The target is a DUF2605 domain-containing protein from Cyanobacteriota, and the sequence used here may be a single domain of it. The site is a largely helical surface, rich in hydrophobic side chains, with an aspartate and a histidine among them.

Target sequence: MPPDHPDNEADTQATLLAQVLSPLLDDFQYWFQRSLTLLEAGPLQGTSAEDQAKLLTRVQQAMAETQTAASLLAVTDGQVGVDPAQVMHWHALVAECWVVARRHRSLSS

The binder is a nanobody (VHH) of 115 residues, starting from this sequence: QLQLVESGGGLVQAGGSMRLSCAASRNSFSILMGWHRQAPGKQRELVAKIVRERTYYADSVKGRFTISRDNTKNTVYLQMNSLKVEDTAVYYCAAPPIDSLRFYWGQGTQVTVSS

The predicted pose of the binder on its target:
Amino acid sequence: MPPDHPDNEADTQATLLAQVLSPLLDDFQYWFQRSLTLLEAGPLQGTSAEDQAKLLTRVQQAMAETQTAASLLAVTDGQVGVDPAQVMHWHALVAECWVVARRHRSLSS
Amino acid sequence: QLQLVESGGGLVQAGGSMRLSCAASRNSFSILMGWHRQAPGKQRELVAKIVRERTYYADSVKGRFTISRDNTKNTVYLQMNSLKVEDTAVYYCAAPPIDSLRFYWGQGTQVTVSS
Repeated sequence: MPPDHPDNEADTQATLLAQVLSPLLDDFQYWFQRSLTLLEAGPLQGTSAEDQAKLLTRVQQAMAETQTAASLLAVTDGQVGVDPAQVMHWHALVAECWVVARRHRSLSS
Repeated sequence: QLQLVESGGGLVQAGGSMRLSCAASRNSFSILMGWHRQAPGKQRELVAKIVRERTYYADSVKGRFTISRDNTKNTVYLQMNSLKVEDTAVYYCAAPPIDSLRFYWGQGTQVTVSS
């Protein structure tokens, strides 16, 4: 059975990864920006001021990380990737921000 | 580890409509998924992709095709309207799970548009 990938597998995978990774990074930046807007607008219902401040710091750091990754991906034409563990960390942070946002909405009726 | 199964292809007359489905074996791709196609003698090309809630389309299908998902079924759809003979191809769903970022492809489903 012939292999599923073409004879230029390394270059093909890097190109496909860049085509996928760029929109993922855009998506993370989009949700982190929405989260920053919420976290900076005022005290959240259902979240202590301390926990809100810690979350804000973490989202600011993640935004900077995703912006750096996106810039490196673009400048290197896809030659620099991102560790999947880092992507999973950003994914979990978006989910955490959604929980906090949902709790705030439900308590602010 | 991730399995993708396309269905819904077949023969349709130009101007017609068809909906493709792609079922995934696990939810890890719920952030990003794409549809690609490969016509005879051509390279595989991106048709549409969805990233969480945002959609992107190749210029050749914009306005005619719609990608959507049902996270409760781990399924992504491609609604194809106003089909043209040029849309004839094998259609593949593809996803990189975010925990590996490696492309997984389905086996493909044939779409044939007759004039």

Residues are numbered sequentially along each chain, not by an antibody scheme. Every structure and effect on binding described here is a computed estimate, not a measurement.

In the starting model, CDR1 of the binder sets Ile31 against target Leu24 and His91, and Leu32 against target Val20. CDR2 covers target Pro23, Asp27, Trp31 and Trp98, while CDR3 spreads over target Leu16, Val20, Pro84, Val87, Met88 and His91. Each trial mutates the best design so far, called the template, and is compared with it.

## Trial 1: R52L/I98L

Is the R52L/I98L variant a weaker or stronger partner for the target? Weaker, the prediction suggests. In the template, Arg52 of CDR2 forms a salt bridge with target Asp27 and lies against target Trp31 and Trp98, while Ile98 of CDR3 rests on target Val87, Met88 and His91. The variant cannot be placed reliably on the target. A charge and a side-chain shape change together, so this trial cannot divide the blame.

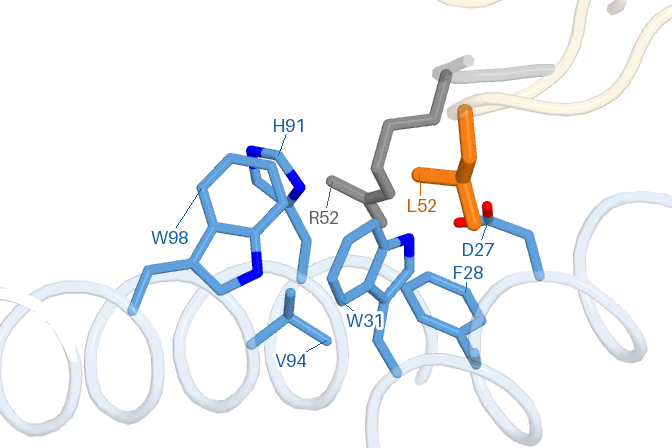
R52L overlaid on the template's pose, with the old side chain gray, the new one orange, and target residues including Asp27, Trp31 and Trp98 blue. Dashes in these pictures mark polar contacts in a single prediction; the text follows the consensus of the predictions, so the two can differ.

## Trial 2: L101Y

Does L101Y make this binder stickier to the target? No, it is predicted to be less sticky. Leu101 in CDR3 makes a nonpolar contact with target Pro84, and with tyrosine there the model finds no convincing fit. A larger, rigid ring with a polar tip may be awkward in this spot.

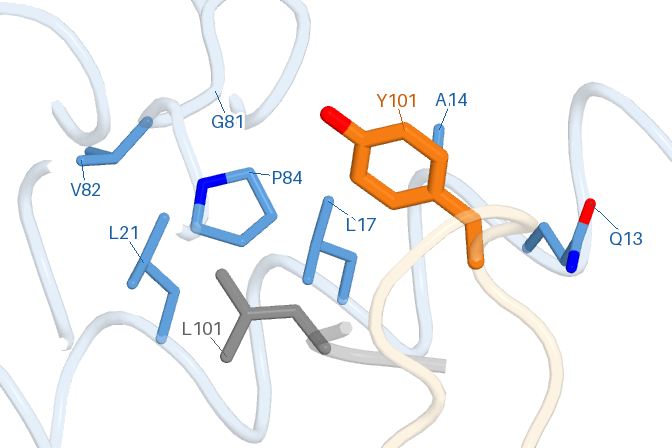
L101Y overlaid on the template's pose, with target residues including Leu17, Val82 and Pro84.

## Trial 3: R52L

What does R52L alone do to affinity for the target? It lowers the predicted affinity. Leucine keeps some of the hydrocarbon character of binder Arg52 but has no charge to pair with target Asp27, and the variant's placement is uncertain. The missing salt bridge is a plausible cause.

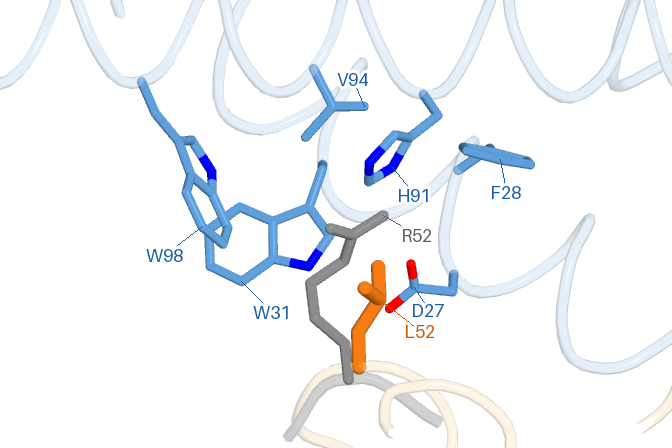
R52L overlaid on the template's pose, near target Asp27, Phe28, Trp31 and Trp98.

## Trial 4: L101E

Will the target be bound less tightly after L101E? Yes, less tightly, according to the model, which yields no dependable complex. Glutamate brings a charge to the position where the binder's leucine meets target Pro84. Taken with the tyrosine result, this suggests a preference for a nonpolar side chain of moderate size. The starting design remains the template.

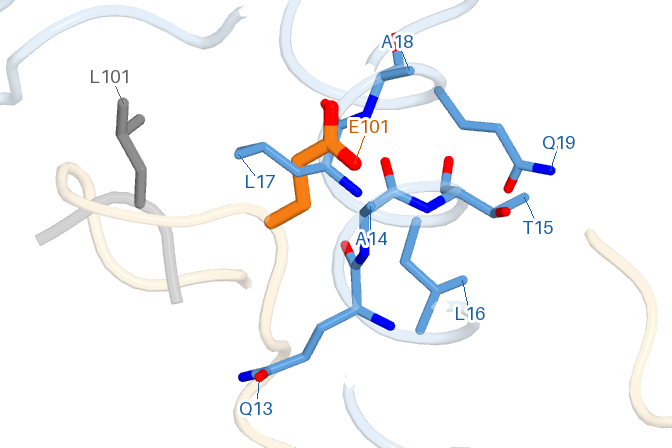
L101E overlaid on the template's pose, with the target stretch from Gln13 to Gln19.

## Trial 5: L32Y

Could L32Y cost the binder some of its grip on the target? No, the predicted grip tightens. Tyr32 in CDR1 sits against target Val20 just as leucine does, and its neighbor Ile31 gains a contact with target Phe28. The broad ring may cover the valine better or help seat the loop. L32Y is carried forward.

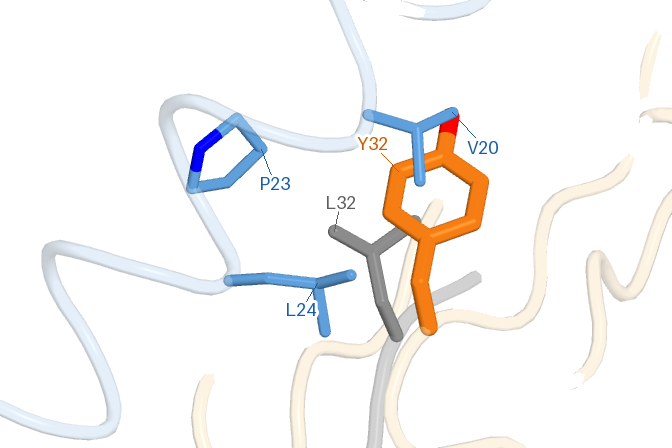
L32Y beside target Val20, Pro23 and Leu24.

## Trial 6: S100D

Is S100D an upgrade? Yes, the model rates it an upgrade, and it joins L32Y in the template. Position 100 in CDR3 only grazes target Pro84, whether it holds serine or aspartate. The mutation adds a negative charge at the fringe of the interface, but the contacts do not explain the gain.

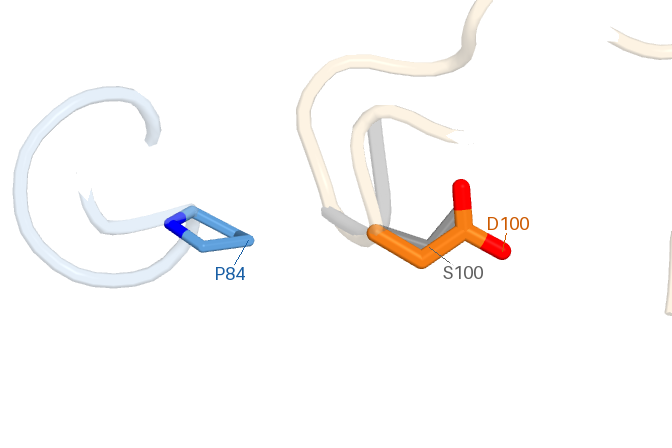
S100D beside target Pro84.

## Trial 7: Y32A/F103E

Is the Y32A/F103E variant a weaker or stronger partner? Far weaker, it appears from the prediction. Binder Tyr32 and Phe103, the latter in CDR3, both lean on target Val20, and Phe103 also reaches target Leu16. Replacing one ring with a methyl group and the other with an acid leaves no trustworthy complex. Lost hydrophobic cover is a likely reason, though neither mutation is tested alone.

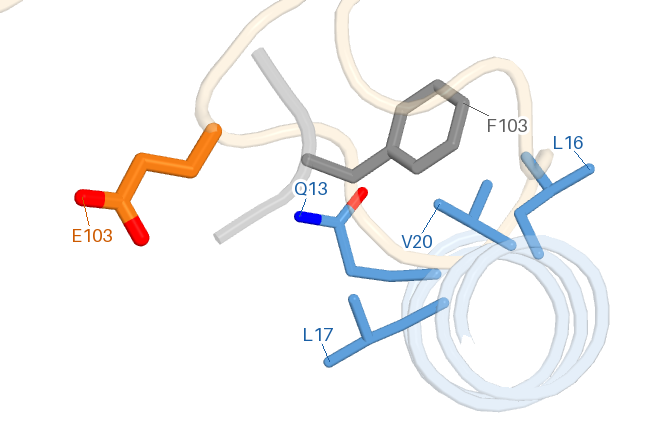
F103E overlaid on the template's pose, near target Gln13, Leu16, Leu17 and Val20.

## Trial 8: R52Y

Does R52Y make the binder stickier? No, it is modelled as much less sticky, with no clear seat on the target. An aromatic ring might seem a natural match for target Trp31 and Trp98, which binder Arg52 touches. Like leucine, however, tyrosine cannot form a salt bridge with target Asp27, which again points to the charge.

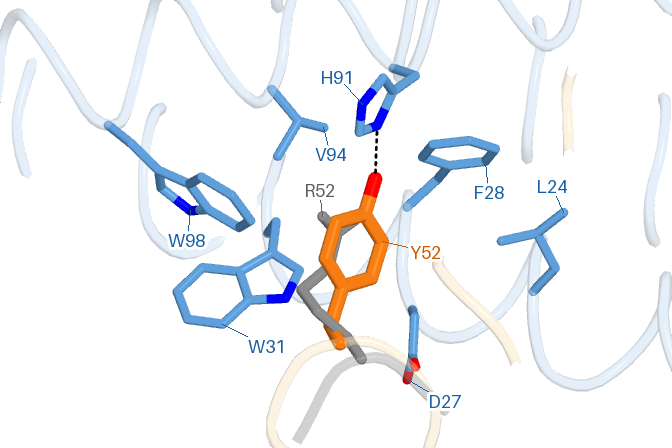
R52Y among target residues including Asp27, Phe28, Trp31 and Trp98.

## Trial 9: P96V/F103L

What does P96V/F103L do to affinity? It raises the computed affinity, and both CDR3 mutations enter the template. Binder Val96 keeps proline's contact with target Val20 and adds target Leu17. Binder Leu103 stays on target Leu16, leaves target Val20, and now touches target Gln13, to which its backbone forms a hydrogen bond.

The other loops adjust too. Binder Ile31 trades target Phe28 for His91, binder Val51 trades target Asp27 for Leu24, and binder Arg52 trades target Trp31 for Phe28. Removing a rigid proline and a bulky ring may let the binder settle better, but the credit belongs to the pair.

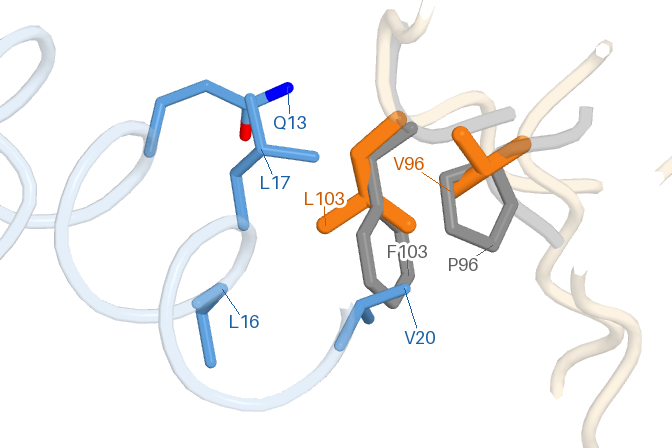
P96V/F103L with target Gln13, Leu16, Leu17 and Val20.

## Trial 10: I31Y

Will the target be bound less tightly after I31Y? Yes, far less tightly in the prediction. Ile31 of CDR1 nestles against target Leu24 and His91, and the tyrosine variant has no well-defined position on the target. There may be too little room for a ring here, even though the neighboring binder position welcomes one.

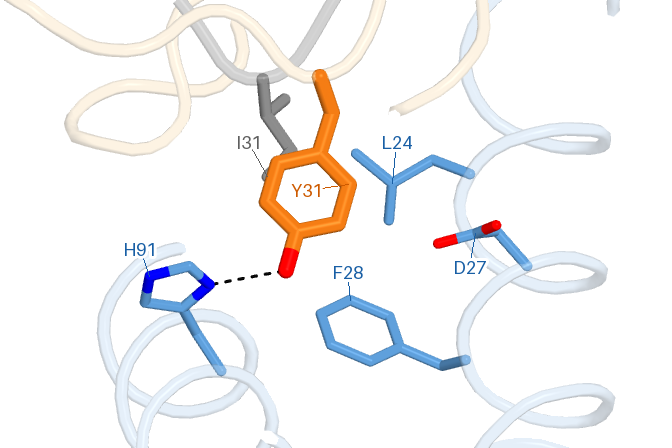
I31Y near target Leu24, Asp27, Phe28 and His91.

## Trial 11: F29D

Could F29D cost the binder some of its grip? No, the modelled grip tightens. Phe29 in CDR1 presses against target His91, whereas aspartate only brushes it. The binder shifts, bringing its framework Leu46 against target Gln19, while its Lys49 forms hydrogen bonds to that glutamine's side chain and backbone. The gain may come from this new seating more than from any contact of the aspartate itself. F29D is carried forward.

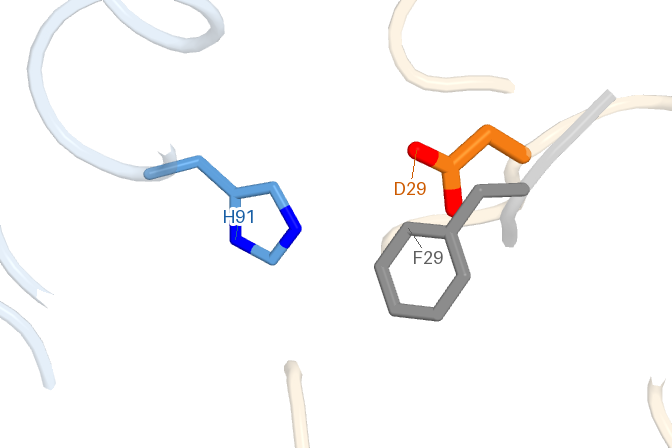
F29D beside target His91.

## Trial 12: R52S

Is R52S an upgrade? No, it is predicted to be a steep downgrade. In the current template, Arg52 pairs with target Asp27, forms a hydrogen bond with target His91, and lies against target Leu24, Phe28, His91 and Val94. The serine variant gives no reliable complex. A short, neutral side chain presumably replaces neither the charge nor the packing.

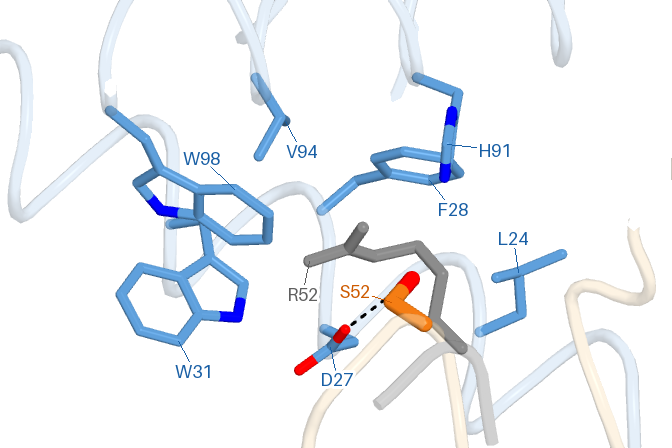
R52S among target residues including Leu24, Asp27, Phe28 and His91.

## Trial 13: S30F

Is the S30F variant a weaker or stronger partner? Much weaker, by the model's estimate. Ser30 in CDR1 has no consistent contact with the target, yet with phenylalanine there the binder cannot be positioned with confidence. The contacts offer no explanation, although a bulky ring could disturb the loop that carries binder Ile31 and Tyr32.

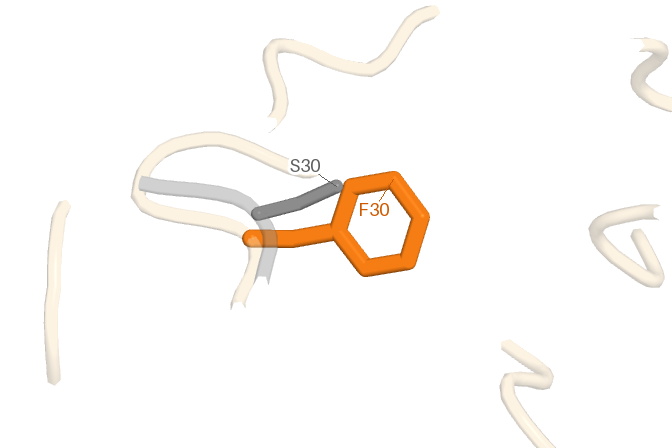
S30F, with no target residue close enough to be drawn.

## Trial 14: I98L

Does I98L alone make the binder stickier? No, it is expected to be far less sticky. Binder Ile98 fits against target Val87, Met88 and His91, and no convincing fit emerges with leucine. The two side chains have the same atoms, but isoleucine branches closer to the backbone, so shape seems to matter here.

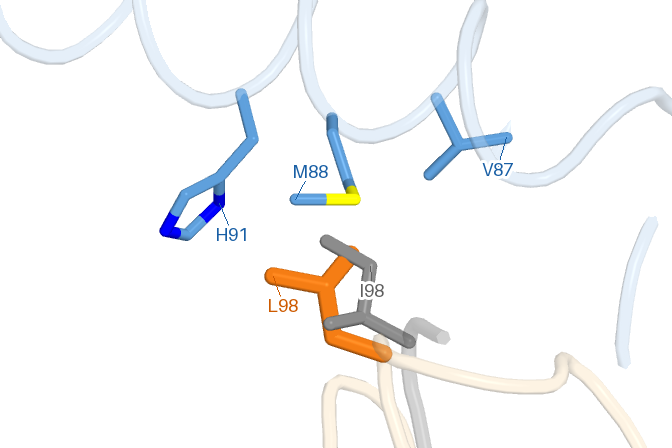
I98L with target Val87, Met88 and His91.

## Trial 15: D100S

What does D100S do to affinity? It leaves the predicted affinity about the same, and the template keeps Asp100. Either side chain only skims target Pro84. This reverses the mutation of trial 6 at no clear cost, suggesting that the aspartate's benefit depends on the rest of the binder, which has since changed.

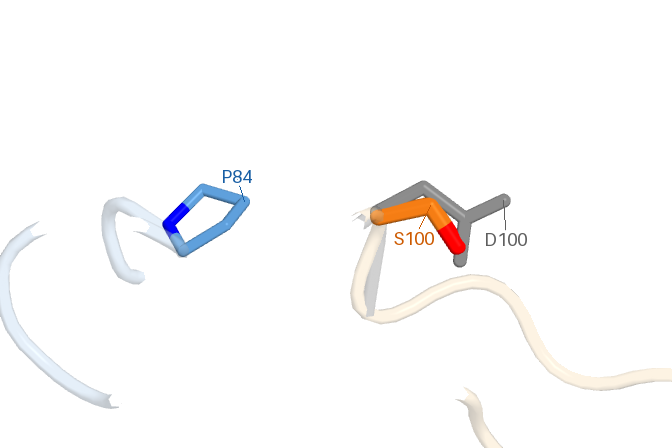
D100S beside target Pro84.

## Trial 16: E53V

Will the target be bound less tightly after E53V? No, about equally tightly in the model. Glu53 of CDR2 touches target Trp31 in the starting design but has no regular partner in the current template. Valine picks up a contact with target Trp98, perhaps too peripheral to matter. The template keeps Glu53.

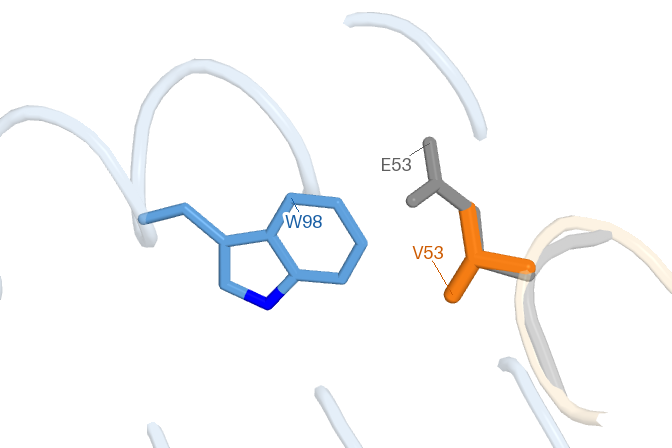
E53V beside target Trp98.

## Trial 17: R54Y

Could R54Y cost the binder some of its grip? Yes, the predicted grip loosens sharply. Arg54 in CDR2 joins Arg52 in pairing with target Asp27, and also rests against target Tyr30. With tyrosine, the binder's placement becomes uncertain. Any contact between the rings apparently cannot make up for the lost salt bridge.

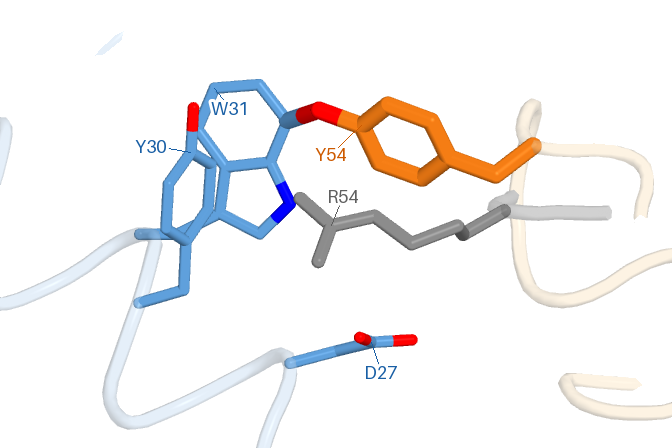
R54Y near target Asp27, Tyr30 and Trp31.

## Trial 18: I98M

Is I98M an upgrade? No, it is computed to be a large downgrade. Methionine is hydrophobic, like the binder's isoleucine on target Val87, Met88 and His91, but it is longer, unbranched and more flexible, and no dependable complex results. Since leucine also fares badly, this patch seems to favor isoleucine's compact, beta-branched shape.

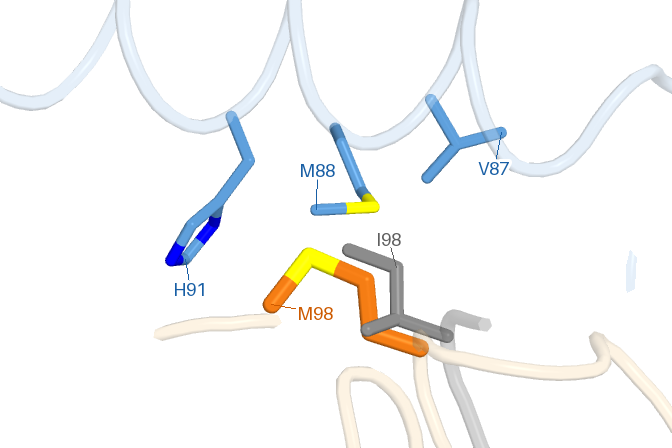
I98M with target Val87, Met88 and His91.

## Trial 19: R52L

On the current template, is the R52L variant a weaker or stronger partner? Far weaker, the model indicates. Binder Leu52 still touches target Leu24, Asp27 and Phe28, but the salt bridge is gone, as are the hydrogen bond to target His91 and the packing against target His91 and Val94. Binder Val51 also loses target Pro23. As with tyrosine and serine, the likely shortfall is in arginine's combination of charge and reach.

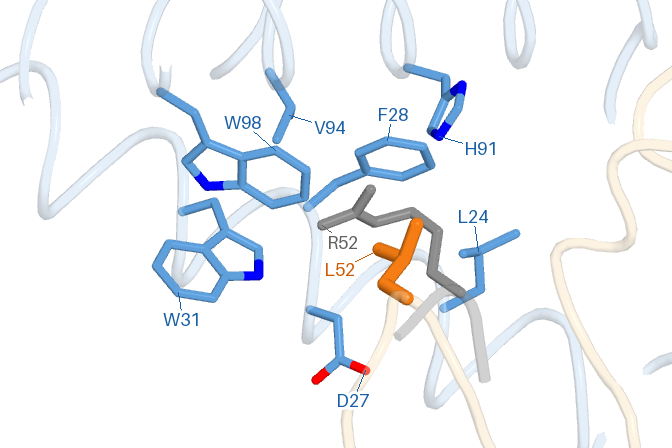
R52L among target residues including Leu24, Asp27, Phe28 and His91.

## The resulting design

The best design overall is the template from trial 11, carrying F29D/L32Y/P96V/S100D/F103L. It ranks far above the start, and its interface is predicted with confidence.

Its sequence: QLQLVESGGGLVQAGGSMRLSCAASRNSDSIYMGWHRQAPGKQRELVAKIVRERTYYADSVKGRFTISRDNTKNTVYLQMNSLKVEDTAVYYCAAVPIDDLRLYWGQGTQVTVSS

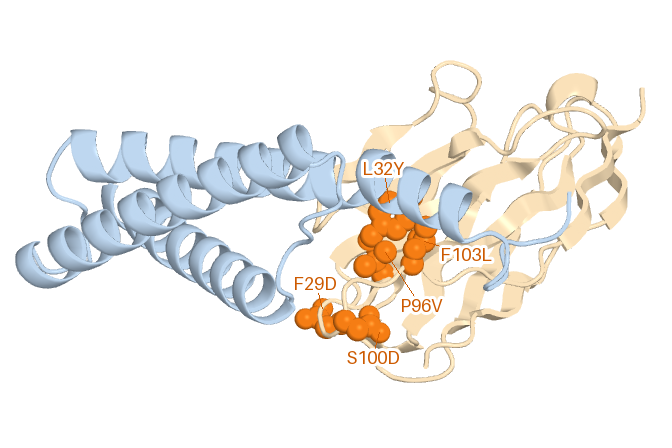
The whole final complex, with the target pale blue, the binder pale orange, and the side chains that differ from the start as orange spheres.

What does this target want from a binder? The predictions favor arginines at binder positions 52 and 54, both paired with target Asp27, and every neutral replacement tried there does worse. They also favor closely fitted nonpolar side chains: binder Ile31 on target Leu24 and His91, binder Ile98 on target Val87, Met88 and His91, and binder Leu101 on target Val82, Pro84 and Val87.

Along the target helix bearing Leu16 and Val20, the predictions prefer binder Tyr32, together with Val96 and Leu103 as a pair. Aspartate at binder position 29 accompanies a favorable seating in which binder Leu46 and Lys49 engage target Gln19. The binder's framework Trp105 also meets target Thr12 and Thr15, though no trial tests it.

Binder positions 53 and 100 look tolerant in the final design, at least for the residues tried. The predictions argue against removing either arginine's charge, placing aromatic rings at binder positions 30, 31 or 101, putting an acid at 101, or combining Y32A with F103E. At binder position 98, they disfavor even swaps that look conservative.